# Reading an antibody interface with a DUF3572 protein, swap by swap

Our target is a small protein of the DUF3572 family, from the bacterial order Sphingomonadales. The site we are looking at is made of helices rich in leucine, along with loops that carry acidic residues.

Here is the target, which may be one domain of the full protein: MTIPIRESSGPEAKTVALMALSWVLQDEDRAQRLLSLTGLEPDHLRHALGDPAVLASILDFLANHERDLLSASEALDLSPDIIVAARNRLAPPPDEM

The binder is an antibody Fv, and it starts out like this: VH: QVQLQESGPGLVKPSETLSLTCTVSGFSVTNFLWHWVRQAPGKGLEWLGVIGAFGFTNYNTPFTSRLTISVDTSKNQFSLKLSSVTAADTAVYYCARQRGTYFDHWGQGTLVTVSS VL: EIVLTQSPDFQSVTPKEKVTITCRASQSVEKFLHWYQQKPDQSPKLLINHASTLASGIPSRFSGSGSGTDFTLTINSLEAEDAATYYCQQGGSTVLTFGQGTKLEIK

Predicted structure:
């Protein structure tokens, strides 16, 4: 039996990240957790939404918290693997060995 | 319950600036991607642009030199300005909210006529 | 820019007939293709999202299919109230685009 290789392309990664940010901001507790866990200041975030690394940090917040990822996936009508793939397209993690 | 309502002058003179406001109720304007879409009489829907968190914007290519979309968080509104209008800009203008990659809420639309 | 081409531009139809409207994208949008109905003097109304998911409150006579570049909206037993203009819209790109529209009239 051959397991199909799933090619994930989804919407443009920047668009996914901006939709995710809008969803995170709908809830004050999620918004505070994003700022606390990422270390991003609100003024920095306002001026840095063109930076793929900043956008990737927003998606990384979701990717590292399964409950939020599943909730965002439902609200955005995007599968969790599309959200994670968008994160990777924006700023793939460096190799550490 | 989310509601969107367009407002602004229905008549604009050629070469002047068309200015419209969308008032959002039921949700904070900072929490979604908000769009302007227009429809010339008897014609199809034409996407103009989007504004999102912290004032991020993206505009349809033909409009990049003339279009400004902005947000006023204190009034829970976002706005459109289209400069140097001609008769070709006569249309019904809609504001809309994006969910996922589709529009789940639309305003009722407002007709703007460009005429001397 | 992703161009969406609908077919036909216009169709005059008899009640109870099956109606098929197509939308072709200039490049793949996967399943991020959505359909709207617009009646005269009204705002567009979402019918189908993600190619085939029926929006809440939409009658089951509407269905959608397709993936990639070729998509179809089907009305399986046309009713008089379905006289409207139908638009596809893609969400695969940050620049969103609509098809040119398909107008259905009742004979």

Every structure and every rise or fall in binding that follows comes from computation, with no measurement to confirm it.

I label antibody residues VH or VL and number them sequentially along each chain. Residues without either label belong to the target. Each trial makes one or more swaps in the best design so far, which I call the template, and is compared with it.

## The VH CDR3 loop and the target around D77

Trial 1 is VH R99L/Y102R. In the template, VH R99 hydrogen-bonds to the backbone of target A75, while VH Y102 lies against target D77 and hydrogen-bonds to it.

Computed binding goes down. The variant cannot be placed reliably on the target, so we have no new contacts to inspect. An arginine near an aspartate sounds attractive, but leucine cannot supply a side-chain hydrogen bond, and the tyrosine ring is gone too. Either loss could matter.

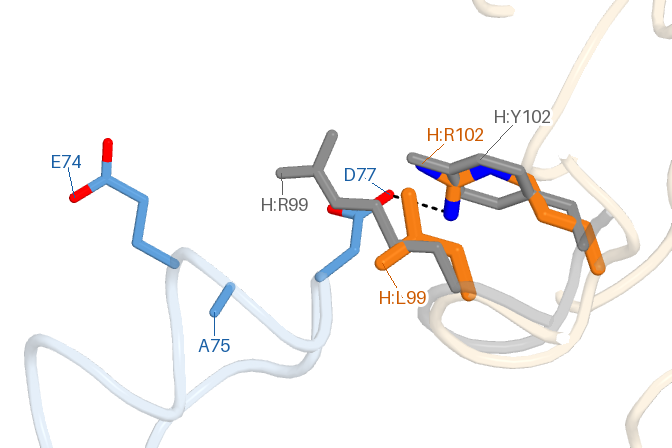
VH R99L/Y102R beside target E74, A75 and D77, with old side chains in gray, new ones in orange and target residues in blue. Each close-up shows one of several predicted models, with close polar atoms joined by dashes; the text goes by what most predictions agree on, which may be fewer bonds.

## The VL CDR3 loop and the target around E12

Trial 2 is VL G92L. This glycine meets target E12 through a hydrogen bond between their backbones.

The variant ranks far better and becomes the template. VL L92 keeps that bond and now rests against target G10. Elsewhere, VH F56 gains contact with L49 and VL T94 packs against E12, while hydrogen bonds from VL H50 to the D77 backbone and from VL T94 to T15 disappear. The leucine probably helps by covering target surface that glycine leaves bare, without disturbing the backbone pairing.

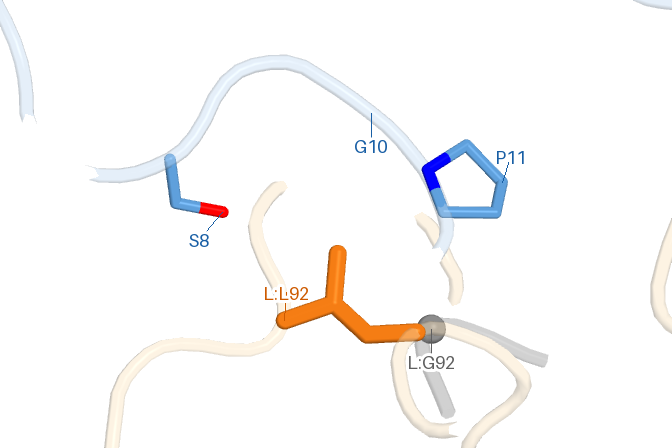
VL G92L with target S8, G10 and P11.

## The VH loops along the target helices

In trial 3 we have VH F32Y, at a ring that only grazes target S22 and Q26 in the template.

Predicted binding is essentially unchanged, so the template stays. Tyrosine grazes the same residues, and VL F32 loses contact with target I82. The added hydroxyl seems to find little to do here.

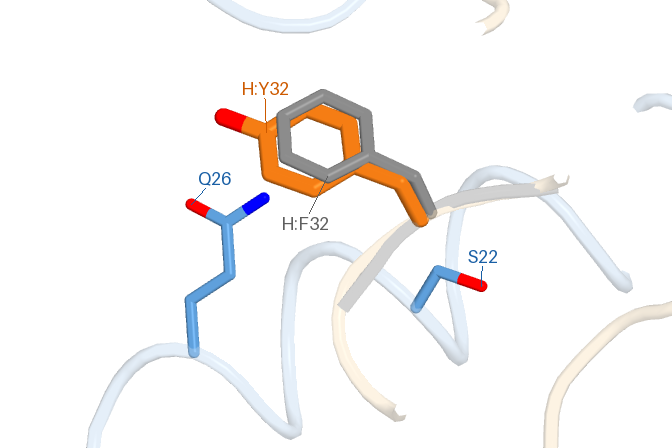
VH F32Y next to target S22 and Q26.

Trial 4 combines VH A53I/VL V95P. The alanine sits against target L21, and the valine has no lasting contact with the target.

This pair comes out far ahead in the prediction, and both swaps join the template. VH I53 still touches L21, and VL P95 still has no steady partner. VL S93 gains contact with E12. Meanwhile VH F54 lets go of L21, VH F56 lets go of L49, and VH N31 loses a backbone hydrogen bond to Q26. Isoleucine may fill the hydrophobic surface more fully, and proline may stiffen its loop, but we cannot divide the credit.

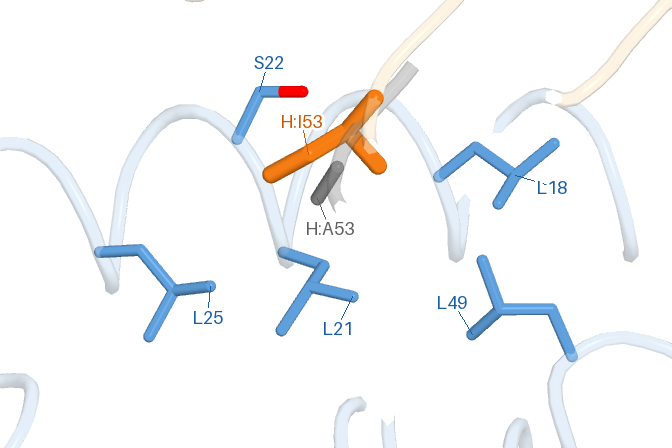
VH A53I among target L18, L21, S22, L25 and L49.

For trial 5, consider VH N31Y/L33R. The asparagine leans on target Q26, and the leucine on target M19.

The result is a much poorer predicted binder, with no dependable bound structure. Putting a charge against a nonpolar methionine is a plausible cost, although the bulkier tyrosine could also be responsible.

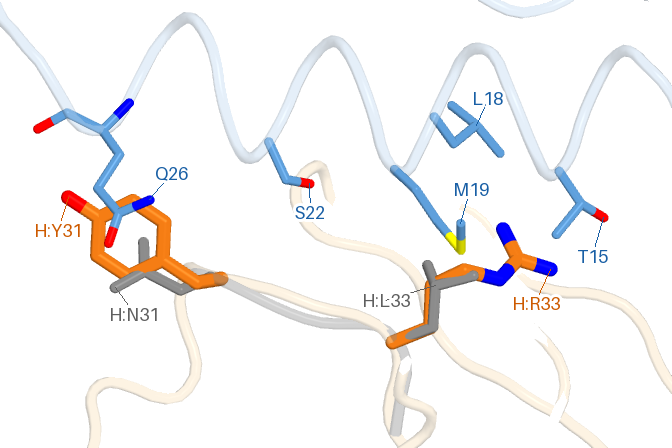
VH N31Y/L33R, overlaid on the template's pose, with target T15, L18, M19, S22 and Q26.

Trial 6 is VH I53V/T101E. Here the isoleucine contacts target L21, and the threonine, in CDR3, contacts target P11.

Computed binding drops sharply, and the variant's position on the target is uncertain. Valine removes only one carbon, whereas glutamate brings a charge toward a site that is already acidic. I suspect the glutamate, but this trial does not isolate it.

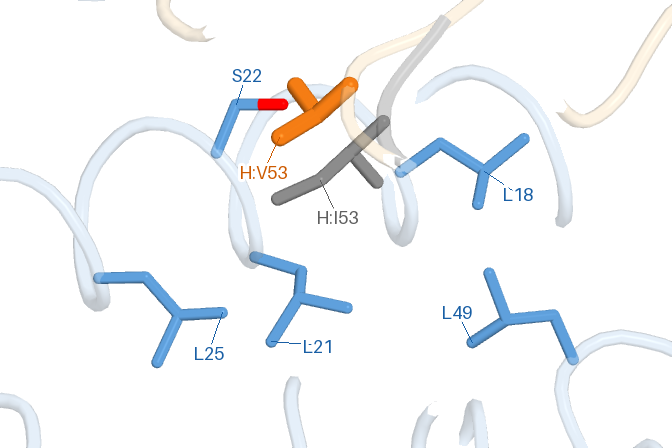
VH I53V, superimposed on the template's pose, near target L18, L21, S22, L25 and L49.

Trial 7 brings VH L33Y/VL G91W. The leucine lies against target M19, and the glycine just brushes target P11.

It ranks far worse, and no trustworthy complex emerges. Both swaps introduce large rings, so crowding at either position is a reasonable guess.

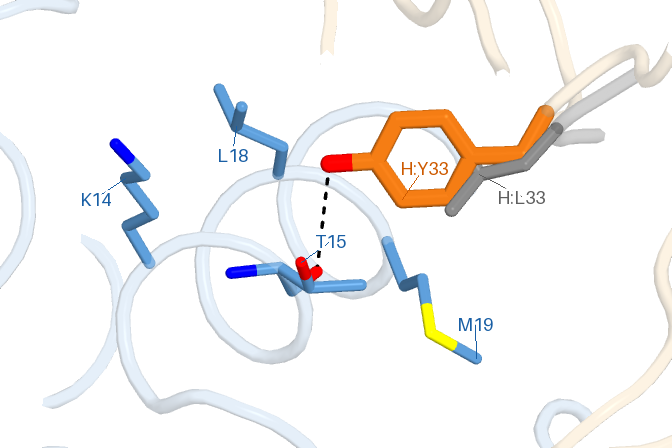
VH L33Y with target K14, T15, L18 and M19.

## VH F54 in CDR2 and VH G100 in CDR3

Trial 8 is a single swap, VH F54L. The phenylalanine spreads across target L25, L45, R46 and L49.

The variant comes out behind in the prediction. Leucine holds on to L45, R46 and L49 but no longer reaches L25. Being hydrophobic is apparently only part of the job, and the breadth of the ring probably counts too.

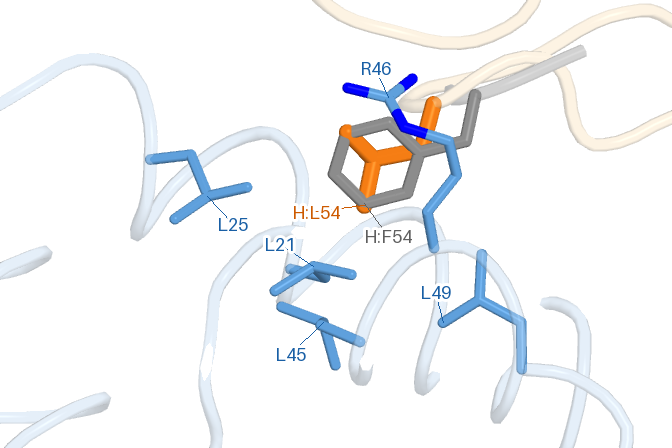
VH F54L against target L21, L25, L45, R46 and L49.

In trial 9 the swap is VH G100R, at a glycine whose backbone hydrogen-bonds to the backbone of target L76.

Computed binding goes down steeply, with no reliable structure to show why. Where backbones approach this closely, there may be no room for a long side chain, even one whose charge complements the nearby target acids.

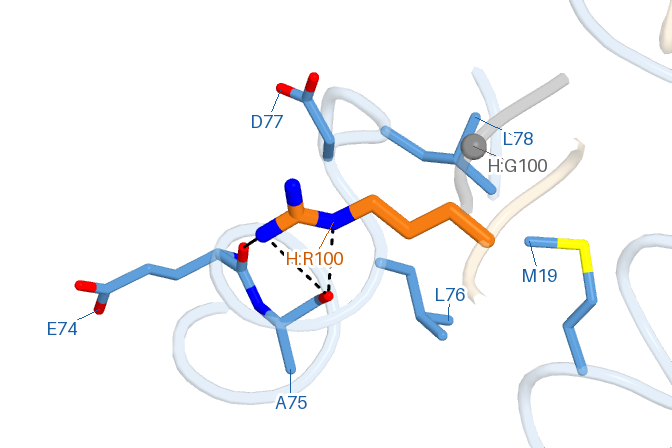
VH G100R near target M19 and the stretch from E74 to L78.

Trial 10 changes both positions with VH F54H/G100S. Recall that the ring covers target L25, L45, R46 and L49, and the glycine pairs with target L76.

This one ranks worse. Histidine, like leucine, loses L25 and keeps the rest. Serine trades the L76 bond for one to the D77 backbone and packs against D77, which VH R99 stops doing. A smaller, more polar ring may suit the leucines less well, and the rearranged CDR3 contacts may carry their own cost.

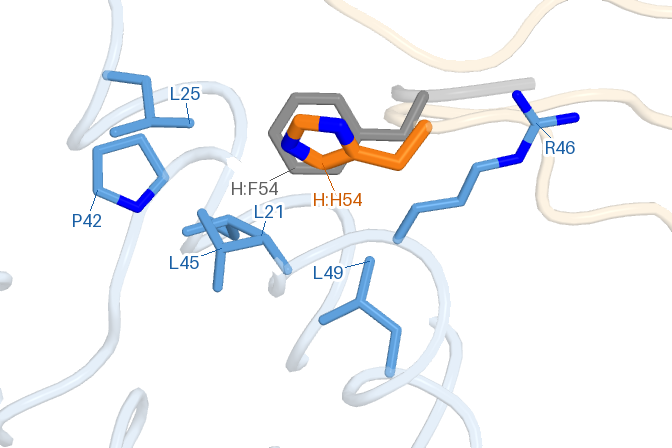
VH F54H beside target L21, L25, P42, L45, R46 and L49.

Now take trial 11, VH F54Y/VL G91S. The phenylalanine occupies that same patch, and the glycine makes glancing contact with target P11.

We get a far poorer predicted binder. Yet tyrosine retains the phenylalanine's partners, and serine still skims P11, so the contacts do not explain the drop. A hydroxyl in oily surroundings might be costly, or the VL loop might need glycine's flexibility.

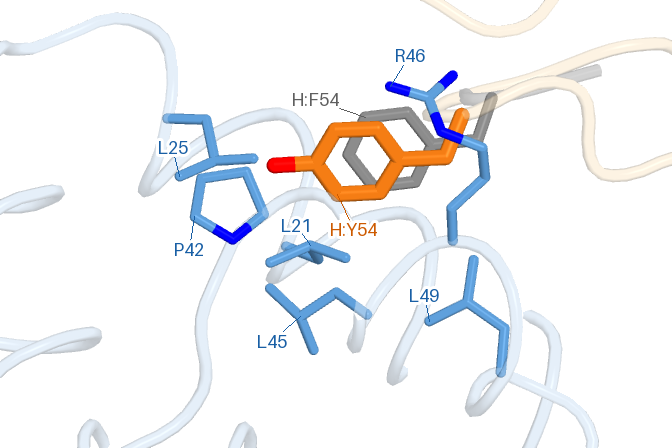
VH F54Y with target L21, L25, P42, L45, R46 and L49.

## Polar contacts at S9, E12 and Q26

Trial 12 is VL E30T/T94N. The glutamate touches target S9 and hydrogen-bonds to the G10 backbone. The threonine packs against target E12 and hydrogen-bonds to it through both backbone and side chain.

The pair falls far behind in the prediction. VL T30 hardly reaches S9 and loses the G10 bond. VL N94 keeps the packing and backbone bond at E12, but the side-chain bond is gone. Both replacements are polar, which suggests that reach and geometry matter along this target loop.

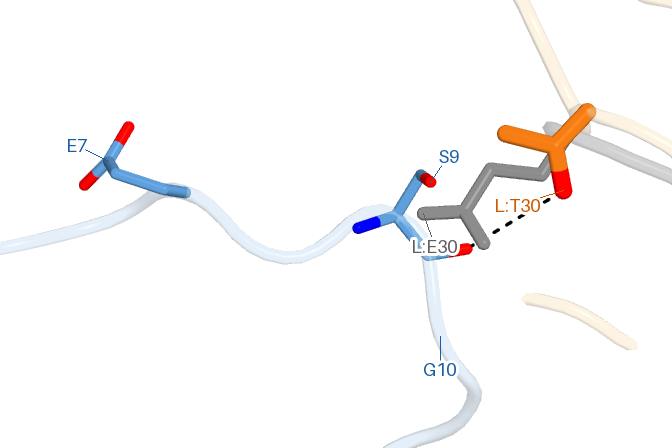
VL E30T alongside target E7, S9 and G10.

Trial 13 is VH T30N/N31S. The threonine lightly brushes target S22, and the asparagine rests on target Q26.

Computed binding goes up, and both swaps enter the template. VH N30 remains at the fringe of S22, while VH S31 keeps the Q26 contact and adds a backbone hydrogen bond to it. The smaller serine may let the loop settle closer, though its neighbor could contribute as well.

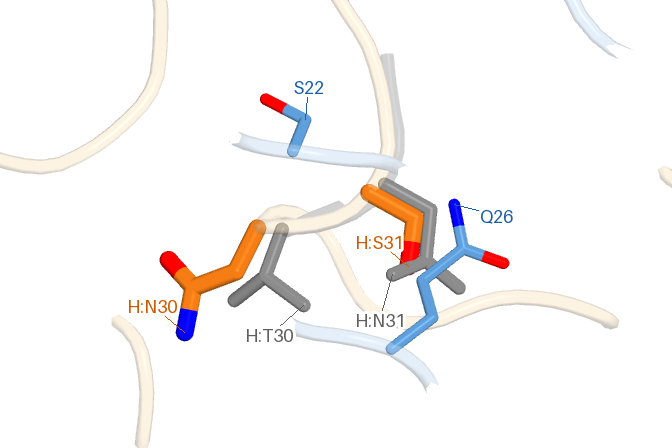
VH T30N/N31S facing target S22 and Q26.

## The leucine patch and the acidic loops

With trial 14 we look at VH F54W/G100I. In the current template, the phenylalanine contacts target L45, R46 and L49, and the glycine pairs with the backbone of target L76.

The variant ranks much worse, and its binding arrangement is unresolved. Tryptophan may overfill the patch, or branched isoleucine may obstruct the backbone pairing.

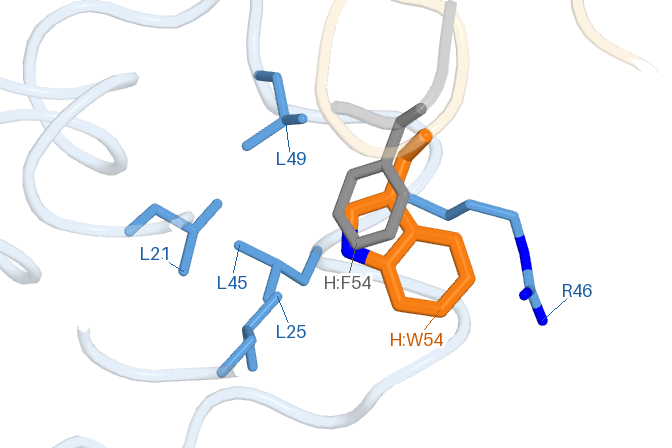
VH F54W among target L21, L25, L45, R46 and L49.

Trial 15 is VL N49D/T94R. The asparagine, a framework residue, only just meets target D77, while the threonine has its packing and hydrogen bonds with target E12.

Predicted binding falls a long way, leaving no credible structure to read. Aspartate may repel D77, and arginine, despite its favorable charge, may be too long to reproduce threonine's fit at E12.

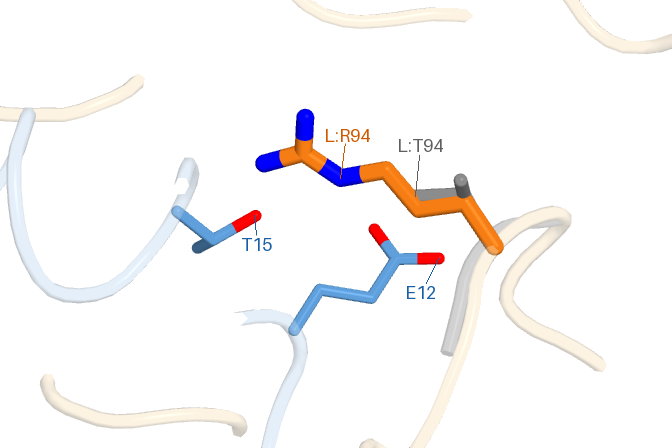
VL T94R, laid over the template's pose, with target E12 and T15.

## What this target wants from a binder

The best design overall is the template from trial 13, which ranks far better than the start in predicted binding. It carries VH T30N/N31S/A53I and VL G92L/V95P, and its interface is modelled with confidence.

Here is its sequence: VH: QVQLQESGPGLVKPSETLSLTCTVSGFSVNSFLWHWVRQAPGKGLEWLGVIGIFGFTNYNTPFTSRLTISVDTSKNQFSLKLSSVTAADTAVYYCARQRGTYFDHWGQGTLVTVSS VL: EIVLTQSPDFQSVTPKEKVTITCRASQSVEKFLHWYQQKPDQSPKLLINHASTLASGIPSRFSGSGSGTDFTLTINSLEAEDAATYYCQQGLSTPLTFGQGTKLEIK

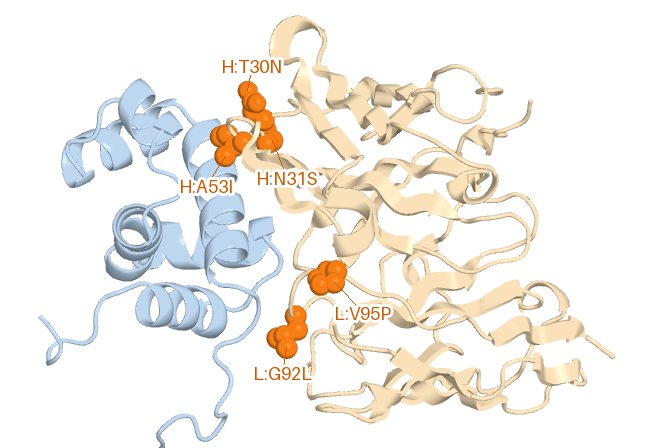
The whole final complex, with the target in pale blue, the binder in pale orange and side chains that differ from the start as orange spheres.

On the helices, the predictions favor well-fitted hydrophobic side chains: VH L33 against M19, VH F56 against K14 and L18, and VH F54 against L45, R46 and L49. Phenylalanine outranks leucine at VH 54, and the other rings all fall behind, though only in paired swaps.

Along the target loop from S8 to E12, they favor close packing combined with hydrogen bonds. VL L92 gives the clearest evidence, since its swap is tested alone. VL E30 and VL T94 supply side-chain hydrogen bonds, while VL F32, VL S93 and VH T101 add packing. Around D77, the favored design keeps VH R99 bonded to the target backbone, VH Y102 on the aspartate, and glycine at VH 100 paired with L76.

VH I53 with VL P95, and VH N30 with VH S31, are favored as pairs. The variants to avoid, by these predictions, include those that put bulk at VH 100 or VL 91, place charges on nonpolar contacts, or give up a fitted hydrogen bond. And although the site is acidic, every variant that introduces an arginine ranks worse, which suggests that opposite charge is no substitute for fit.